# Reading a nanobody interface on ribonuclease P protein component 4

The surface this nanobody covers on ribonuclease P protein component 4 has two parts. A helical stretch is rich in positively charged lysine and arginine, while neighbouring strands offer hydrophobic and aromatic side chains and backbone groups free to form hydrogen bonds.

Target sequence: MIHRNQDPKLQQIARERIDILFREAKLNPEYANRYVFLARKIAMKLNVKIPKEYKMRYCHNCYKYFTSKNVSIRTNAKTKAVEYRCKACGHANRYGYAREKV

Starting nanobody: QVQLVESGGGLVQAGGSLRLSCAASGATSSILMITWFRQAPGKEREFVAAVDFVIDITTYLPSVKGRFTISRDNAKNTVYLQMSSLKPEDTAVYYCGGDTGDGDDYGEFTDYWGQGTQVTVSS

A model of the two together, with the target as the first chain:
Amino acid sequence: MIHRNQDPKLQQIARERIDILFREAKLNPEYANRYVFLARKIAMKLNVKIPKEYKMRYCHNCYKYFTSKNVSIRTNAKTKAVEYRCKACGHANRYGYAREKV
Amino acid sequence: QVQLVESGGGLVQAGGSLRLSCAASGATSSILMITWFRQAPGKEREFVAAVDFVIDITTYLPSVKGRFTISRDNAKNTVYLQMSSLKPEDTAVYYCGGDTGDGDDYGEFTDYWGQGTQVTVSS
């Protein structure tokens, strides 16, 4: 017996729907925050991960979809990270760049 | 797999200009952002400029803002750093790095780096 959140066919449909939601969020700014909310609900319900390429598109604290007007990109040399700072809530998504092997 | 190759470095007088190229090959459609760094001898690597291809934002180190401009040619899978009003302080090896979104959920970059190209600004 397979539970719904462990069913590979349902999980693949969930990934396809998440892809669609993020495509639509890019095209439809006024609905983008709702699409992020729906994608997160689908991911939790079906136990699938949202790919990093989509997770980089929204604030990880307030979940607003990023546009060129509501986010700034900076680096923090002390933490060796690129920061996507949300202008709405002040949270920064952080992506380390100093972990590479030299 | 992504490979990055920098070119366009050289020797230039203060006040001069150079255009650096970061040419990408391999699985280039997966590249989400390109970042320029520089490193002078005995110093730590320094962020210079970045472009996020998805939300179309560029950002610059404050000391180069207004002098350096990032641009791109998607047909050639190449990002450029146009450097003008160059100063001796801009002397460094310049590197481009790429992020493809392959990192874990907690925001680690998957870094691809080029070999670097030397920029030397003489007075």

Residues are numbered sequentially along each chain, without an antibody numbering scheme. Every mutation is in the binder, whose three binding loops are CDR1, CDR2 and CDR3. Each design is made from and compared with the working design, meaning the best so far. All structures and changes in binding here are computed, not measured.

## Design 1: I55F, G103A, D111E

In CDR2, I55 rests against target Y84. In CDR3, G103 grazes target K52, and D111 has no steady partner. The model suggests that these mutations leave affinity much lower than before.

No reliable bound structure emerges, so there are no new contacts to inspect. Phenylalanine's rigid ring may fit poorly where isoleucine sits, but three simultaneous changes hide the cause. The starting nanobody remains the working design.

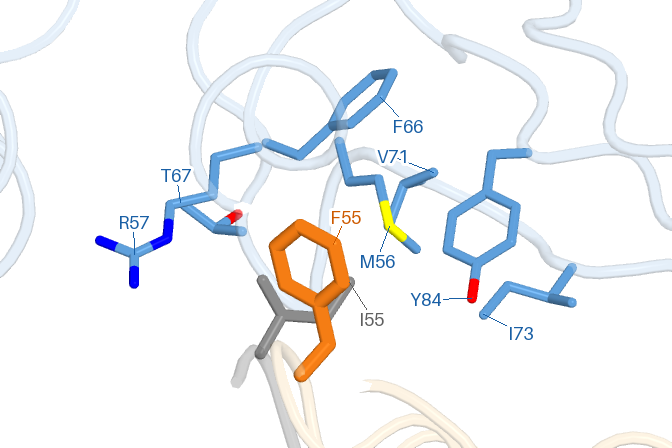
I55F near target I73 and Y84, with the old side chain in gray, the new one in orange and target residues in blue. These views use one predicted model apiece and draw its polar contacts as dashes; the text goes by what most predictions agree on, which may be fewer bonds.

## Design 2: D52E, V54A, I57V

All three sites are in CDR2. D52 forms a salt bridge with target R57 and both touches and hydrogen-bonds to target Y84. V54 leans on target R57, and I57 on target S68 and I73. In terms of predicted binding, this is a large step backward.

The model cannot place this binder with confidence. Each mutation preserves chemistry but alters size, so a longer acid and two smaller hydrophobic groups plausibly spoil the loop's fit. None is kept.

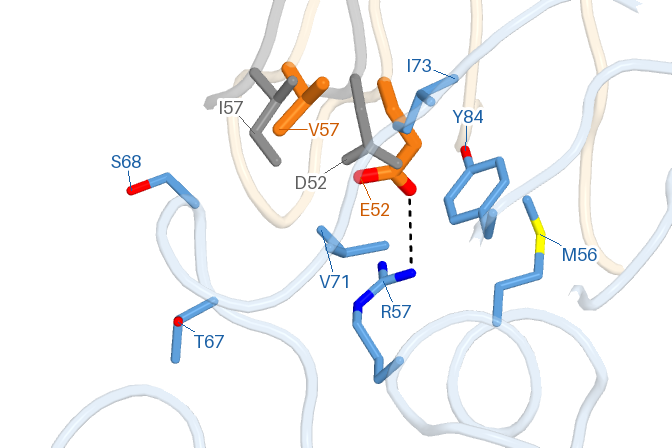
D52E and I57V beside target R57, S68, I73 and Y84.

## Design 3: I55Q, G101E, G107L

I55 contacts target Y84. In CDR3, G101 brushes target K52 and E53, and G107 shares a backbone hydrogen bond with target G96. This variant's modelled grip is much looser than before.

Its position on the target is uncertain. Polar glutamine may be a poor substitute for isoleucine against an aromatic ring, though either glycine replacement could also disturb CDR3. The working design stays as it is.

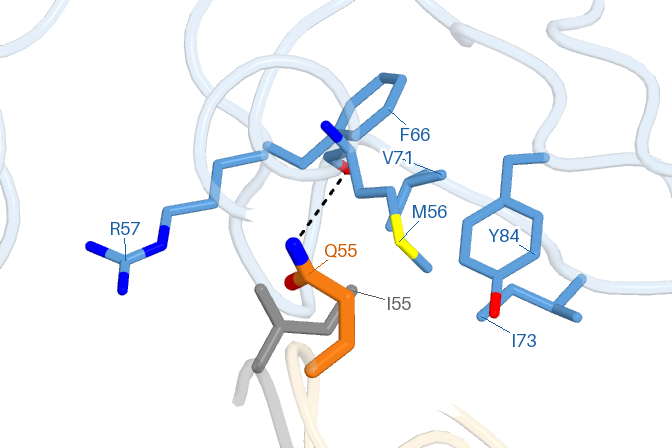
I55Q among target V71, I73 and Y84.

## Design 4: D52E, F109L, D111N

D52 engages target R57 and Y84, while D111 has no lasting contact. F109, in CDR3, lies across target V82, Y95, G96 and Y97 and bonds to the backbone of that glycine. Affinity is predicted to fall sharply.

Without a dependable complex, the loss cannot be traced. D52E has now appeared in two setbacks, which makes it a suspect without isolating it. The mutations are dropped.

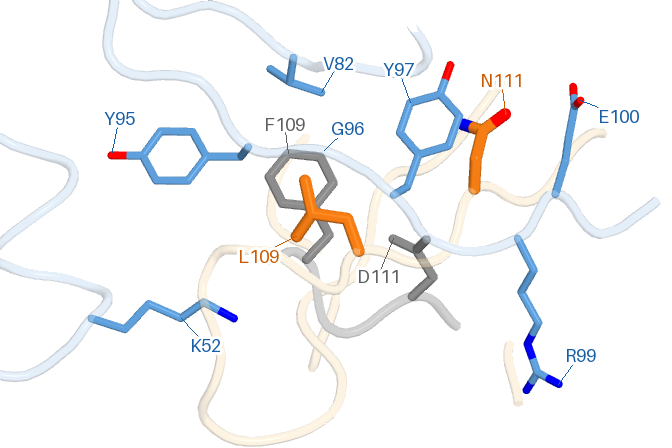
F109L and D111N with target K52, V82, Y95, G96 and Y97.

## Design 5: I57N, G107Y, E108N

I57 touches target S68 and I73, and G107 bonds to target G96. In CDR3, E108 lies against target R99 in a salt bridge and makes a backbone hydrogen bond to target K52. For computed binding, the combination is a step backward from the working design.

No convincing binding arrangement is found. Reduced hydrophobic contact at binder position 57 or a bulky ring at 107 might contribute, but neither is established. The set is discarded.

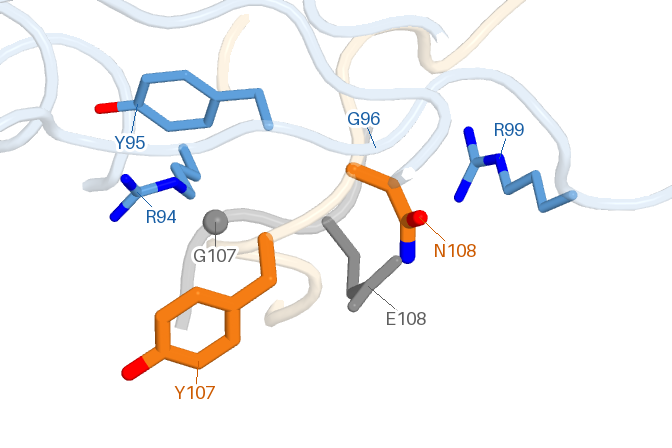
E108N and G107Y near target R94, Y95, G96 and R99.

## Design 6: I55V, G101S, G103S

I55 sits against target Y84. Both CDR3 glycines skim target K52, and G101 also reaches target E53. The variant is expected to hold the target far more loosely.

The bound structure is unresolved. Valine may be too short to preserve the packing, or the loop may need backbone angles that glycine adopts more easily than serine. Nothing carries forward.

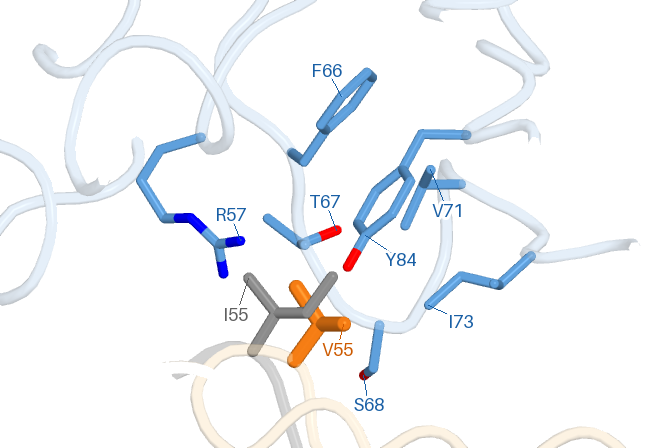
I55V beside target V71, I73 and Y84.

## Design 7: D52E, G101W, G103Q

D52 pairs with target R57 and Y84, while the two glycines make glancing contact around target K52. The model puts affinity far below that of the working design.

It offers no trustworthy placement. Glutamate at binder position 52 again accompanies a loss, but putting large side chains on two glycines could be disruptive by itself. The starting sequence stays.

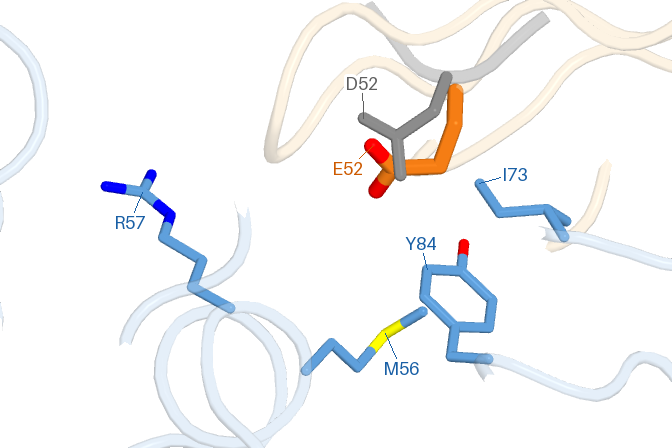
D52E with target M56, R57, I73 and Y84.

## Design 8: E108G, F109L

E108 has its salt bridge to target R99 and backbone bond to target K52. F109 covers target V82 and Y95 through Y97. In terms of predicted binding, this pair is an improvement.

G108 gives up the salt bridge but retains the backbone bond. L109 still fits against target V82 and Y95 and bonds to target G96. An exposed salt bridge can be worth little because water competes for both charges, and glycine may help the neighbouring leucine settle, though their contributions cannot be separated. F109L also appears in design 4, showing how a tolerated mutation can hide in a losing group. Both mutations enter the working design.

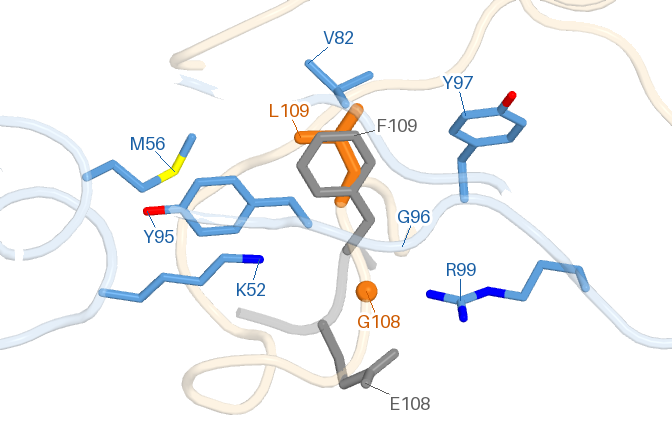
F109L and E108G near target K52, V82, Y95, G96 and R99.

## Design 9: I57K, L109Q

I57 rests on target S68 and I73. L109 contacts target V82 and Y95 and bonds to target G96. The variant's predicted grip is looser than before.

K57 hydrogen-bonds to the backbone of target S68 and lies along target S68, V71 and I73. Q109 leaves leucine's partners for target R99, the binder shifts, and G108 loses its bond to target K52. The likely problem is a polar amide at a hydrophobic site. Design 8 remains the working design.

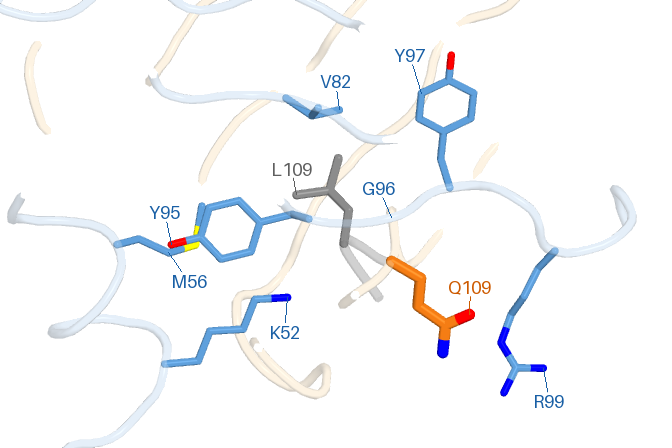
L109Q with target V82, Y95, G96 and R99.

## Design 10: I57K, Y106E, G107D

I57 contacts target S68 and I73. In the working design's CDR3, Y106 leans on target H60, and G107 only brushes target G96. The model suggests that these mutations leave affinity higher than before.

K57 bonds to the backbone of target S68 and touches target S68 and V71. Neither new acid finds a steady partner, but binder D111 gains a salt bridge with target K52. A more negative CDR3 may suit this lysine- and arginine-rich surface. The tolerance of I57K here also points to L109Q as the trouble in design 9. All three mutations are kept.

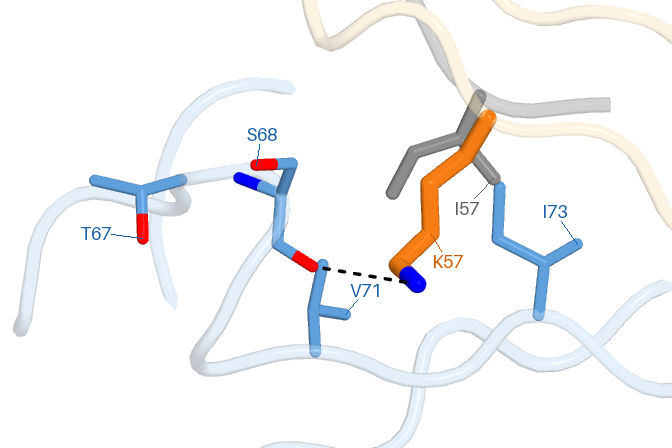
I57K beside target T67, S68, V71 and I73.

## Design 11: M33A, D52L, T110V

M33, in CDR1, grazes target V82 and Y84. D52 makes its polar bonds to target R57 and Y84, and T110, in CDR3, just reaches target K101. In computed binding, this is a gain over the working design.

L52 trades those polar bonds for packing against target I73 and Y84. A33 has no stable contact, and V110 skims target G96. The binder shifts, bringing L32 against target K52 and M56, and V54 against target M56. Meanwhile I55 leaves target T67, T59 loses its hydrogen bond to target I73, and D111 loses its salt bridge.

Broader hydrophobic contact plausibly outweighs these losses, since leucine avoids the cost of stripping water from a charge. No single mutation can take the credit, and all three join the working design.

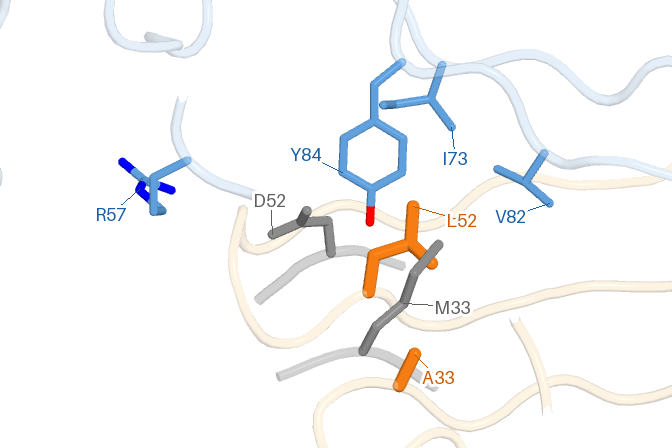
D52L and M33A near target R57, I73, V82 and Y84.

## Design 12: V54L, G108H

V54 now nestles against target E53, M56 and R57, with a backbone hydrogen bond to the arginine. G108 bonds through its backbone to target K52. The variant's modelled hold is much weaker.

Its contacts cannot be read reliably. Leucine may crowd the target helix, or histidine may disturb CDR3. Neither is retained.

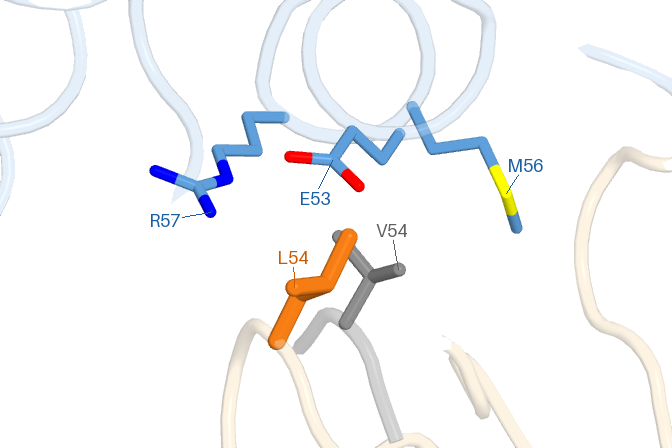
V54L beside target E53, M56 and R57.

## Design 13: L52E, I55V, G108E

L52 and I55 both lie against target I73 and Y84, and G108 bonds to target K52. The model suggests a steep drop in affinity.

No credible complex results. Adding charge and trimming a side chain at the same hydrophobic patch is a plausible cause. Glutamate at binder position 108 is compatible with the starting complex, so any harm it does would depend on context. Design 11 stays in place.

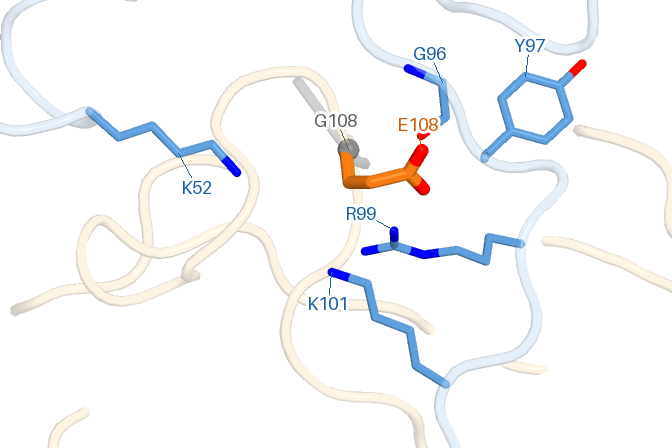
G108E with target K52, G96, Y97 and R99.

## Design 14: L52I, V54P

L52 touches target I73 and Y84, while V54 meets target E53, M56 and R57. For predicted binding, this pair is a step backward.

I52 keeps only target Y84. P54 keeps target E53 and M56 but loses both packing and the backbone bond with target R57. Isoleucine's different branching and proline's constrained backbone probably worsen the fit, and a new salt bridge from binder D105 to target R99 does not make up the difference. The pair is set aside.

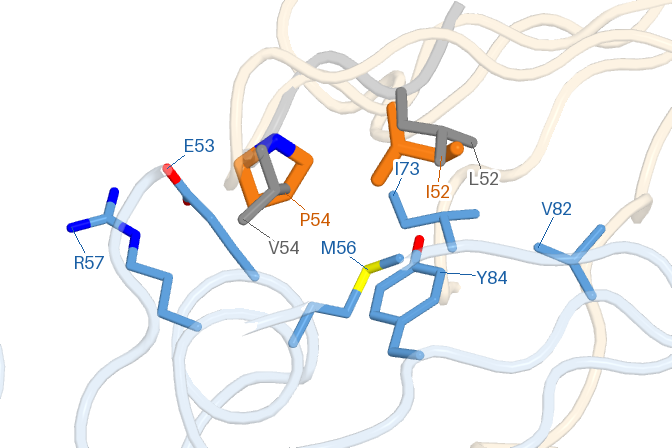
V54P and L52I among target E53, M56, R57, I73 and Y84.

## Design 15: V54I, G101I, G108M

V54 sits on the target helix at E53, M56 and R57. G101 brushes target K52, to which G108 hydrogen-bonds. The computed grip is far looser than before.

The model settles on no clear arrangement. All three mutations add bulk near the same helix, so crowding is a reasonable but unconfirmed explanation. The working design is unchanged.

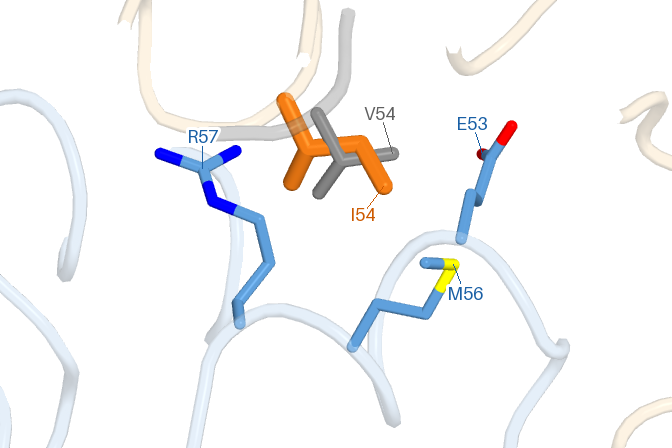
V54I near target E53, M56 and R57.

## Design 16: L52I, D99I, E106D

L52 rests against target I73 and Y84. In CDR3, D99 forms a salt bridge with target K52, and E106 now forms one with target K55. The model suggests that affinity ends up much lower.

No dependable structure shows why. D99I removes a charge and E106D shortens the reach of another, so both salt bridges may suffer, alongside any packing lost through L52I. The mutations are not kept.

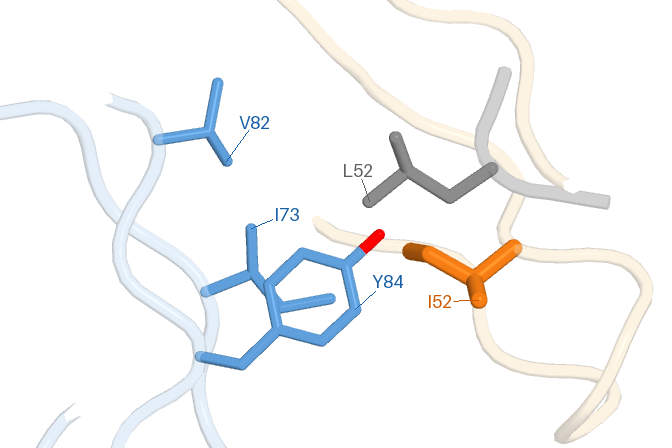
L52I beside target I73, V82 and Y84.

## What this target wants from a binder

Design 11 is the best overall, with far better predicted binding than the start. It carries M33A, D52L, I57K, Y106E, G107D, E108G, F109L and T110V, and its interface is modelled with confidence.

Final sequence: QVQLVESGGGLVQAGGSLRLSCAASGATSSILAITWFRQAPGKEREFVAAVLFVIDKTTYLPSVKGRFTISRDNAKNTVYLQMSSLKPEDTAVYYCGGDTGDGDDEDGLVDYWGQGTQVTVSS

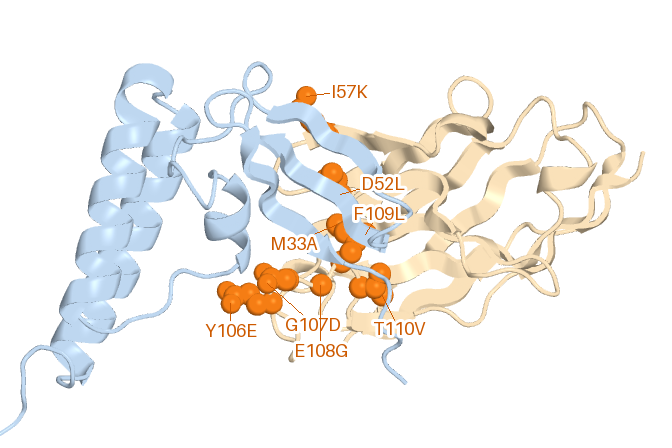
The whole final complex, with the target in pale blue, the binder in pale orange and side chains that differ from the start as orange spheres.

The predictions favor medium-sized hydrophobic side chains over the target's strands. Binder L52 and I55 cover target I73 and Y84, while L109 covers target V82, Y95 and Y97. K57 and T59 add contact with target I73. From the framework, F37 and F47 meet target Y97, and F47 also reaches target T75 and V82. On the helix, binder L32 and V54 gather around target E53 and M56.

Around this packing, they favor acids facing lysines: binder D99 with target K52, E106 with target K55, and E44 with target K80. They also favor a CDR3 shape that preserves backbone hydrogen bonds, from D107 and L109 to target G96 and from G108 to target K52.

The predictions argue against glutamine at binder position 109, glutamate or isoleucine at 52, and the tested replacements of V54, I55, D99, G101, G103 and G108. Because every mutation comes with others, these are cautions about combinations, and even a seemingly conservative swap has to be judged with its neighbours.